The target is a bacterial toxin 50 domain-containing protein.

Target sequence: MIGARISNKQLRHIKDRQEWIQRGQGSYMESMDDAQKVLDAMHSGDANILGRTKQGHLVVEYDGVTGFNNNPVAGFTDQSTNVFMIKGTAKPSVVPTSPTWKQQ

Starting nanobody, numbered sequentially along the chain: QVQLVESGGGLVQAGGSLRLSCAASGSISSFDLMGWYRQAPGKQRELVAVILSDGTTVYADSVEGRSTISSDNAKNTVYLQLSSLKPEDTAVYYCNAKKRRRGGGRGADNYWGQGTQVTVSS

Predicted complex (target, then binder):
């Protein structure tokens, strides 16, 4: 049961927040509002559902929000994406991921 | 002009079971996913279960272990079997289908049914 409100853990994934910098400047969204929009779209059925990661995180696609994927091992920095993992259950956060993400 | 029609809702006692059906007016193999969402009065609509075109199923945590989604391509129908029903499962259940637009980045076309009421009494 994925909660309706984005948790404060989301700050780890908001650009230029101290929490994001301290976590190593990974994948990010530009605002908490953008994360909330993705979560709302997941709940309402406006987001497309692509599958789950091996860890069980729901993966969605929503064209109303652009996030940014950072994966330096794969050579991606600030890669625009409309694909997001929903991490957590009661206290969810939204983490951008590869725009070409595929169910394993 | 795809139409989705739900059926199988009704009144059931707690602990009971229902099978919901969603009949599509066109071939369901043309969709990237089909599934079920529900909305209780005064609450946000929420995911229940979806089945992807490759057969992968995704369940909300609230119904995992108590629901099974399946499809019958020959009948253009998707089913949701609900068991061990609880009063908190009371909601209008909506069938949904999505078809990703070709050409990238434009999202998906969304199709919704009219809904079928499920009421679980204690």
């Amino acid at each position: 049961m994925i909660g309706a409100r984005i948790s404060n853990k989301q700050l780890r994934h908001i650009k230029d927040r101290q929490e994001w910098i301290q976590r190593g400047q990974g994948s990010y969204m530009e605002s908490m509002d953008d994360a909330q929009k993705v979560l709302d779209a997941m709940h309402s059925g406006d987001a497309n559902i692509l599958g789950r990661t091996k860890q069980g995180h729901l993966v969605v696609e929503y064209d109303g929000v652009t996030g940014f994927n950072n994966n330096p091992v794969a050579g991606f920095t600030d890669q625009s994406t409309n694909v997001f993992m929903i991490k957590g259950t009661a206290k969810p956060s939204v983490v951008p991921t590869s725009p070409t993400w595929k169910q394993q | 002009q795809v139409q989705l029609v739900e059926s199988g809702g009704g009144l059931v006692q707690a602990g009971g079971s229902l099978r919901l059906s969603c009949a599509a007016s066109g071939s369901i193999s043309s969709f990237d996913l089909m599934g079920w969402y529900r909305q209780a009065p005064g609450k946000q609509r929420e995911l229940v279960a979806v089945i992807l075109s490759d057969g992968t199923t995704v369940y909300a945590d609230s119904v995992e272990g108590r629901s099974t989604i399946s499809s019958d391509n020959a009948k253009n129908t998707v089913y949701l079997q609900l068991s061990s029903l609880k009063p908190e499962d009371t909601a209008v259940y909506y069938c949904n289908a999505k078809k990703r637009r070709r050409g990238g980045g434009r999202g998906a076309d969304n199709y919704w049914g009219q809904g079928t009421q499920v009421t679980v009494s204690s």

All structures and outcomes here come from computed predictions, not from measurements of affinity.

## Step 1: positions 33 and 107

The binder takes L to S at position 33 (CDR1) and G to A at position 107 (CDR3). L33 grazes target N48 and I49, and the G107 backbone hydrogen-bonds to target D63.

The predicted hold on the target is much stronger, and this variant becomes the parent sequence. S33 makes no steady contact, A107 keeps the D63 bond, and binder L52 gains contact with target L50. Removing leucine's bulk may help the binder settle, but neither replacement is isolated.

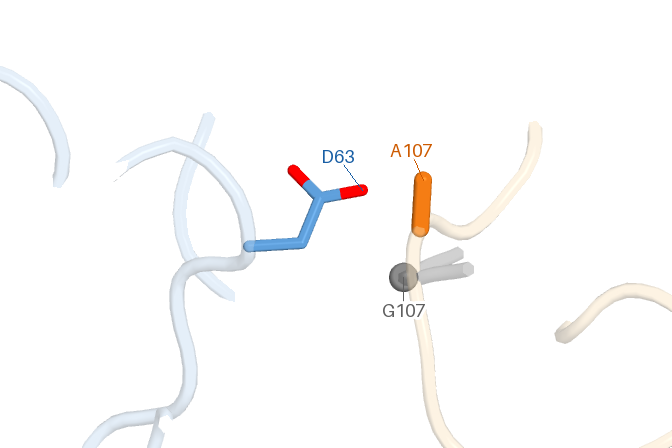
G to A at position 107 near target D63, with the old side chain gray, the new one orange and target residues blue. These views use one predicted model apiece and draw its polar contacts as dashes; the text follows the consensus of the predictions, so the two can differ.

## Step 2: positions 56 and 110

The replacements are T to Q at position 56 (CDR2) and N to Y at position 110 (CDR3). T56 rests against target Q103, and N110 hydrogen-bonds to the backbone of target G45.

Predicted binding improves, and both are carried forward. Q56 hydrogen-bonds to Q103, while Y110 lies against target D46 and A47 and bonds to the backbone of D46 and N48. Binder R45 also gains a salt bridge to D46. Longer side chains with polar tips plausibly reach these partners better.

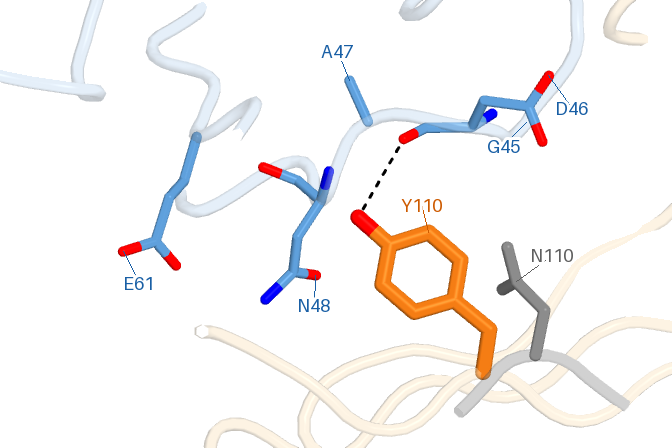
N to Y at position 110, with target G45, D46, A47, N48 and E61.

## Step 3: positions 32 and 98

This step pairs D to S at position 32 (CDR1) with K to T at position 98 (CDR3). D32 has no steady contact, while K98 bonds to the target's G45 backbone and lies along A47 and N48.

Relative to the parent sequence, the modelled interaction is weaker. S32 gains a hydrogen bond to N48, but T98 touches only N48, probably being too short to reach G45.

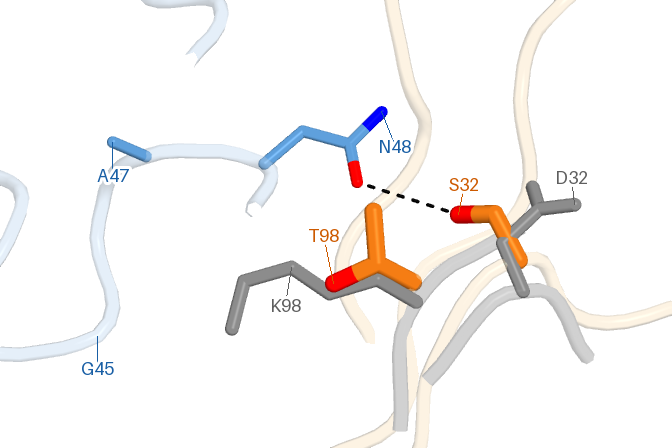
K to T at position 98 and D to S at position 32, with target G45, A47 and N48.

## Step 4: positions 33 and 52

Here the binder takes S to T at position 33 and L to F at position 52 (CDR2). S33 brushes target N48, and L52 sits against target I49.

If tested, the variant is expected to come out far behind the parent sequence. T33 makes only glancing contact and F52 reaches I49 and L50, but binder R45 loses its salt bridge and binder T57 its backbone bond to target R52. The added bulk may push the binder out of register.

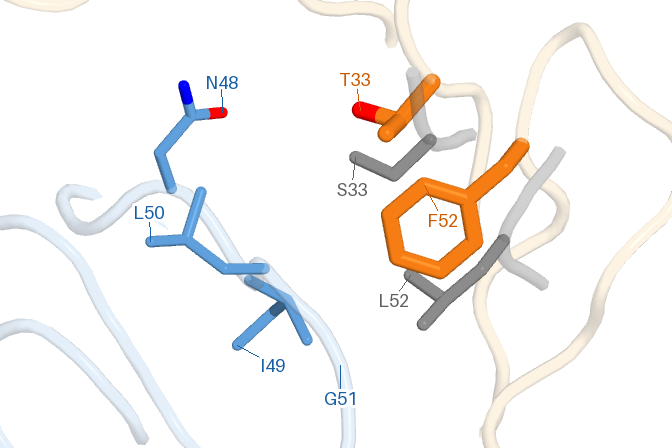
L to F at position 52 and S to T at position 33, with target N48, I49, L50 and G51.

## Step 5: positions 50 and 98

V to I at position 50 (CDR2) comes with K to M at position 98. V50 grazes target I49, and K98 spans target G45, A47 and N48.

Carrying both, the binder is predicted to bind much worse. I50 meets I49, but binder L52 loses that contact, and M98 keeps only N48. Methionine lacks an amine to bond with G45, which may explain part of the loss.

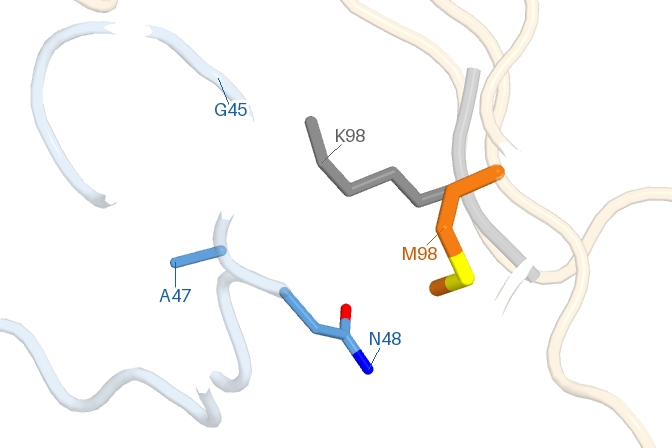
K to M at position 98, with target G45, A47 and N48.

## Step 6: position 98

K to T at position 98 now stands alone, replacing the lysine that bonds to target G45 and touches A47 and N48.

The computed hold is weaker. T98 again retains only N48, so this replacement is harmful without the change at position 32, probably through the lost G45 and A47 contacts.

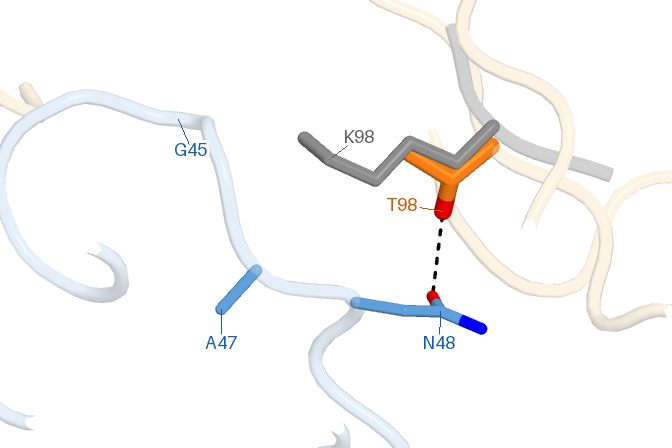
K to T at position 98, with target G45, A47 and N48.

## Step 7: positions 98 and 108

The replacements are K to R at position 98 and A to L at position 108, both in CDR3. Both old residues touch target N48, and K98 also contacts G45 and A47.

Predicted binding deteriorates sharply. R98 bonds to the G45 and A47 backbone, and L108 stays against N48, but binder Q56 and T57 lose their hydrogen bonds. Larger side chains here may tilt CDR2 away.

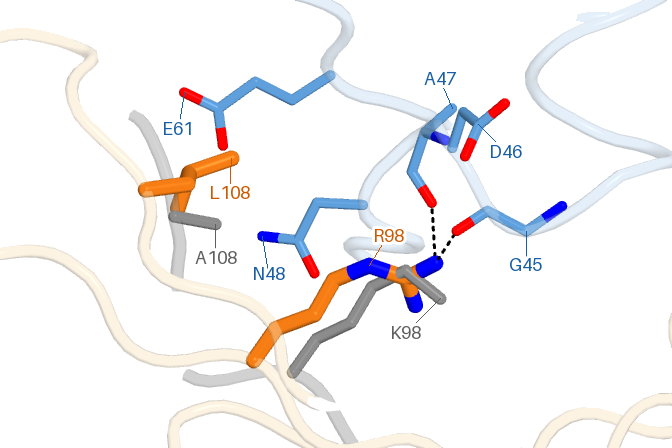
K to R at position 98 and A to L at position 108, with target G45, D46, A47, N48 and E61.

## Step 8: position 107

A to G at position 107 restores the starting residue. In the parent sequence, A107 only skims target E61 and D63.

The modelled interaction is stronger, and this becomes the parent sequence. The G107 backbone bonds to E61, while binder R100 and G105 gain bonds to the target's P99 backbone. Glycine's flexibility probably lets CDR3 lie closer. This also suggests that the gain in step 1 came from S33.

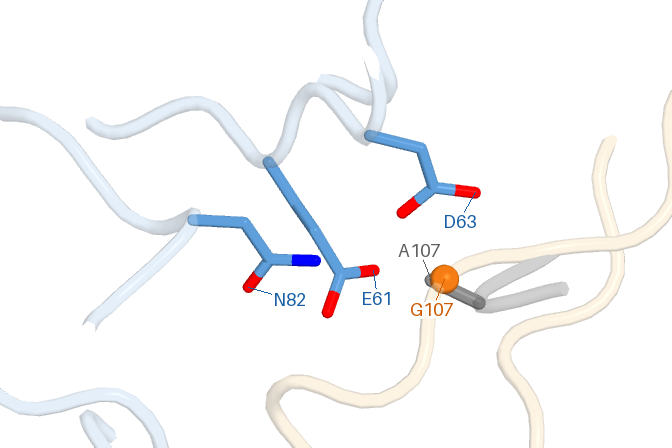
A to G at position 107, with target E61, D63 and N82.

## Step 9: positions 33 and 105

S to D at position 33 is paired with G to D at position 105 (CDR3). S33 brushes target N48, and the G105 backbone bonds to target E61, N82 and P99.

The variant is expected to fall behind the parent sequence. D33 touches target I49 and bonds to its backbone, but D105 has no steady contact, and binder R106 loses its bond to E61. An acidic side chain plausibly suits neither this close-fitting loop nor the nearby E61.

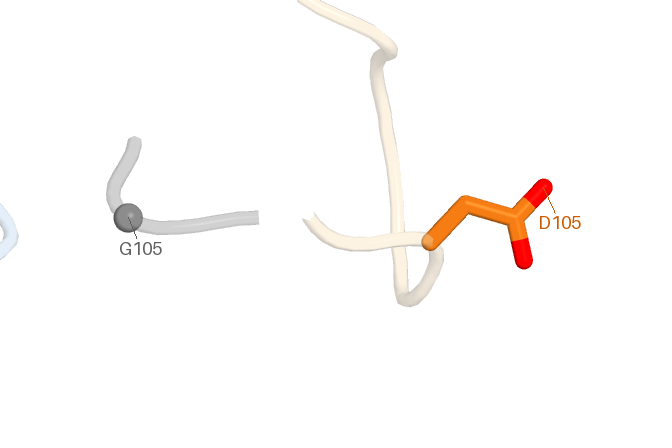
G to D at position 105, with the old binder laid onto the new pose and no target residue close enough to draw.

## Step 10: positions 105 and 107

This step makes G to V at position 105 and G to D at position 107. Both glycines bond through their backbone to target E61, and G105 also to N82 and P99.

Carrying these, the binder is predicted to bind worse. Those bonds disappear, V105 merely leans on E61, and D107 sits beside target D63. Lost flexibility and repulsion between like charges may both contribute.

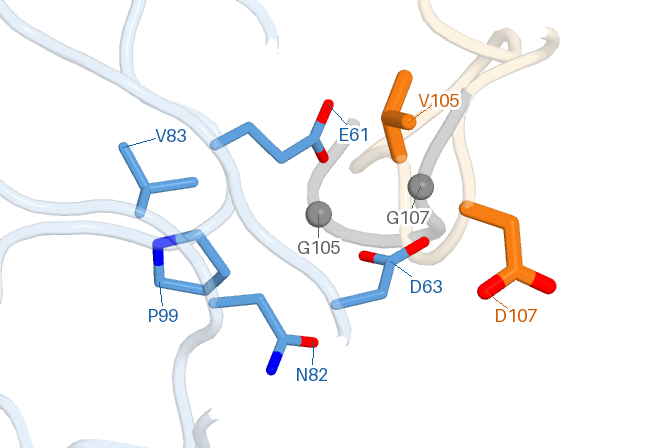
G to V at position 105 and G to D at position 107, with target E61, D63, N82, V83 and P99.

## Step 11: positions 33 and 108

The binder takes S to E at position 33 and A to S at position 108. S33 grazes target N48, and A108 rests on it.

The predicted hold is weaker. E33 bonds to the target's I49 backbone and S108 to N48, but binder R100 loses its salt bridge to target E61 and its bond to P99. The new bonds apparently do not compensate.

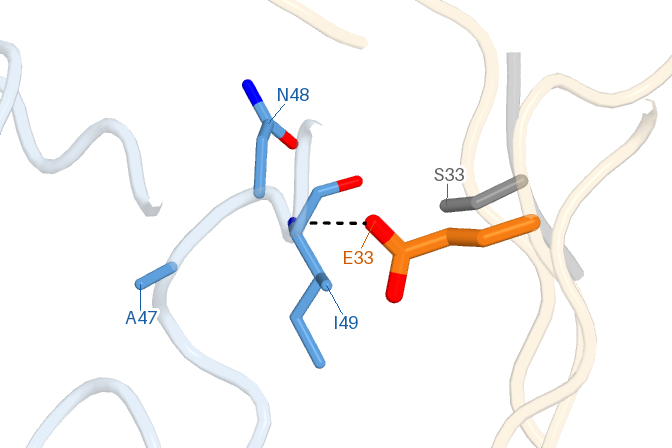
S to E at position 33, with target A47, N48 and I49.

## Step 12: positions 56 and 109

Q to T at position 56 comes with D to V at position 109 (CDR3). Q56 bonds to target Q103, while D109 has no steady contact.

Computed binding deteriorates greatly. T56 only brushes target R52, V109 makes no steady contact, and binder T57 and G105 lose backbone bonds. Threonine seems too short to bond with Q103, though V109 could also alter the shape of CDR3.

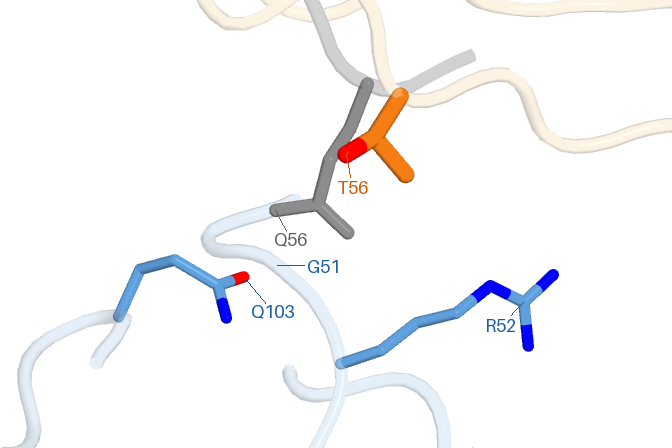
Q to T at position 56, with target G51, R52 and Q103.

## Step 13: position 52

L to D at position 52 replaces the leucine lying against target I49.

The modelled interaction is much weaker. D52 finds no steady partner and the binder shifts, losing bonds from its R45, L47 and T57. A charged group is probably a poor match for hydrophobic I49.

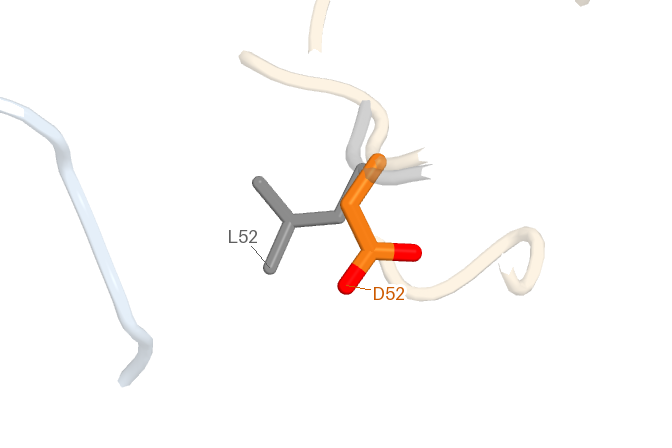
L to D at position 52, with the old binder laid onto the new pose and no target residue close enough to draw.

## Step 14: position 98

K to R at position 98 is made alone. The lysine bonds to target G45 and lies along A47 and N48.

If tested, it is predicted to come out far behind the parent sequence. R98 bonds to the G45 and A47 backbone, yet binder G105 loses its bonds to target E61, N82 and P99. The broader guanidinium group may displace CDR3, so positive charge alone seems insufficient.

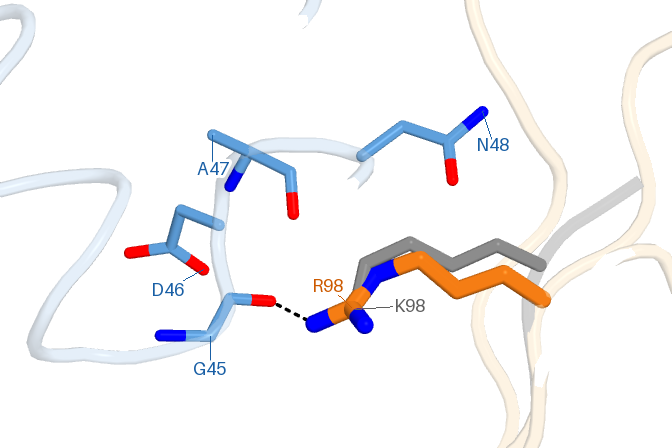
K to R at position 98, with target G45, D46, A47 and N48.

## Step 15: positions 54 and 110

The replacements are D to E at position 54 (CDR2) and Y to W at position 110. D54 skims target Q103, while Y110 covers target D46 and A47 and bonds to the D46 and N48 backbone.

Carrying both, the binder is expected to bind far worse. E54 has no steady contact, W110 only touches D46, and binder Q56 and T57 lose their bonds. Tryptophan's bulk and lack of a hydroxyl may contribute.

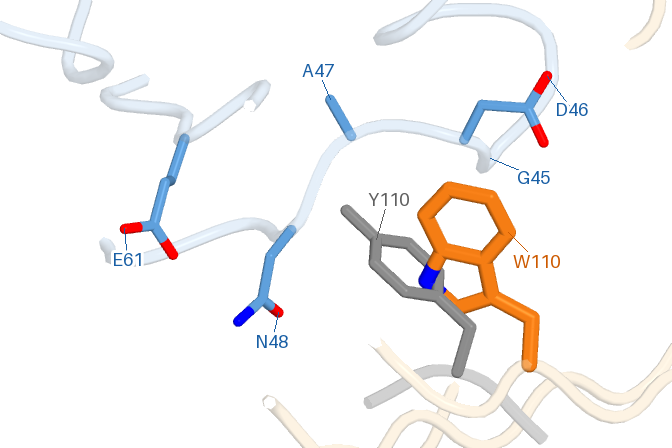
Y to W at position 110, with target G45, D46, A47, N48 and E61.

## Step 16: positions 52 and 57

L to F at position 52 joins T to W at position 57 (CDR2). L52 touches target I49, and the T57 backbone bonds to target R52.

The predicted hold is much weaker. F52 spreads across target I49, L50 and G51, but W57 has no steady contact and binder G105 loses its backbone bonds. Either large ring could be unseating the binder.

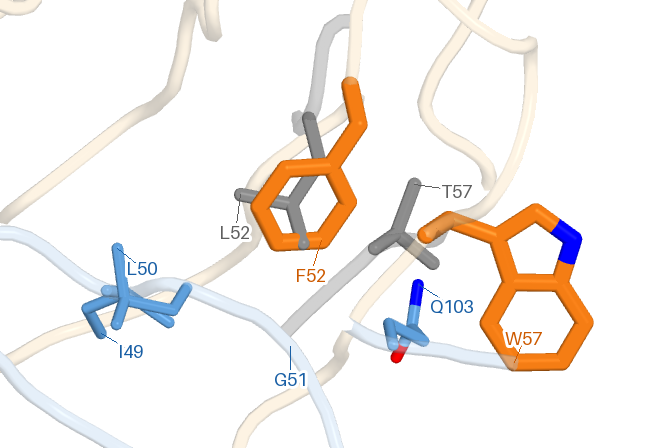
L to F at position 52 and T to W at position 57, with target I49, L50, G51 and Q103.

## What the predictions favor

The best design comes from step 8 and is predicted to bind far better than the start, with a confidently modelled interface. It keeps L to S at position 33, T to Q at position 56 and N to Y at position 110.

Final sequence: QVQLVESGGGLVQAGGSLRLSCAASGSISSFDSMGWYRQAPGKQRELVAVILSDGQTVYADSVEGRSTISSDNAKNTVYLQLSSLKPEDTAVYYCNAKKRRRGGGRGADYYWGQGTQVTVSS

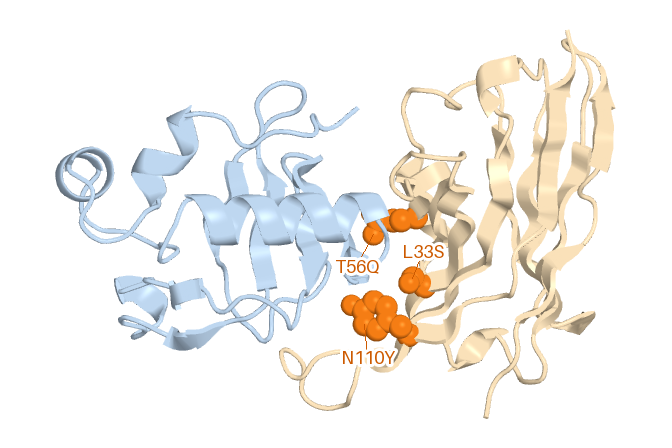
The whole final complex, with the target pale blue, the binder pale orange and side chains that differ from the start as orange spheres.

The predictions favor a binder that grips the target's H43 to I49 stretch. Framework Y37, R45, L47 and W112 hold one end, and CDR3 adds a slender lysine at 98 and a hydrogen-bonding tyrosine at 110. In CDR2, they favor a mid-sized hydrophobic leucine at 52 against target I49, glutamine at 56 reaching target Q103, and a T57 backbone free to meet target R52. Glycines at 105 and 107 appear to let CDR3 bond to target E61, N82 and P99, with binder R100 supplying a salt bridge to E61. Small residues seem best at 33 and 108, though those positions are changed only in pairs.

The models disfavor aspartate at 52, threonine or arginine at 98, and alanine at 107. Paired replacements also caution against acids near target E61 and D63 and large rings in CDR2. A new local contact often comes at the cost of bonds elsewhere in the interface.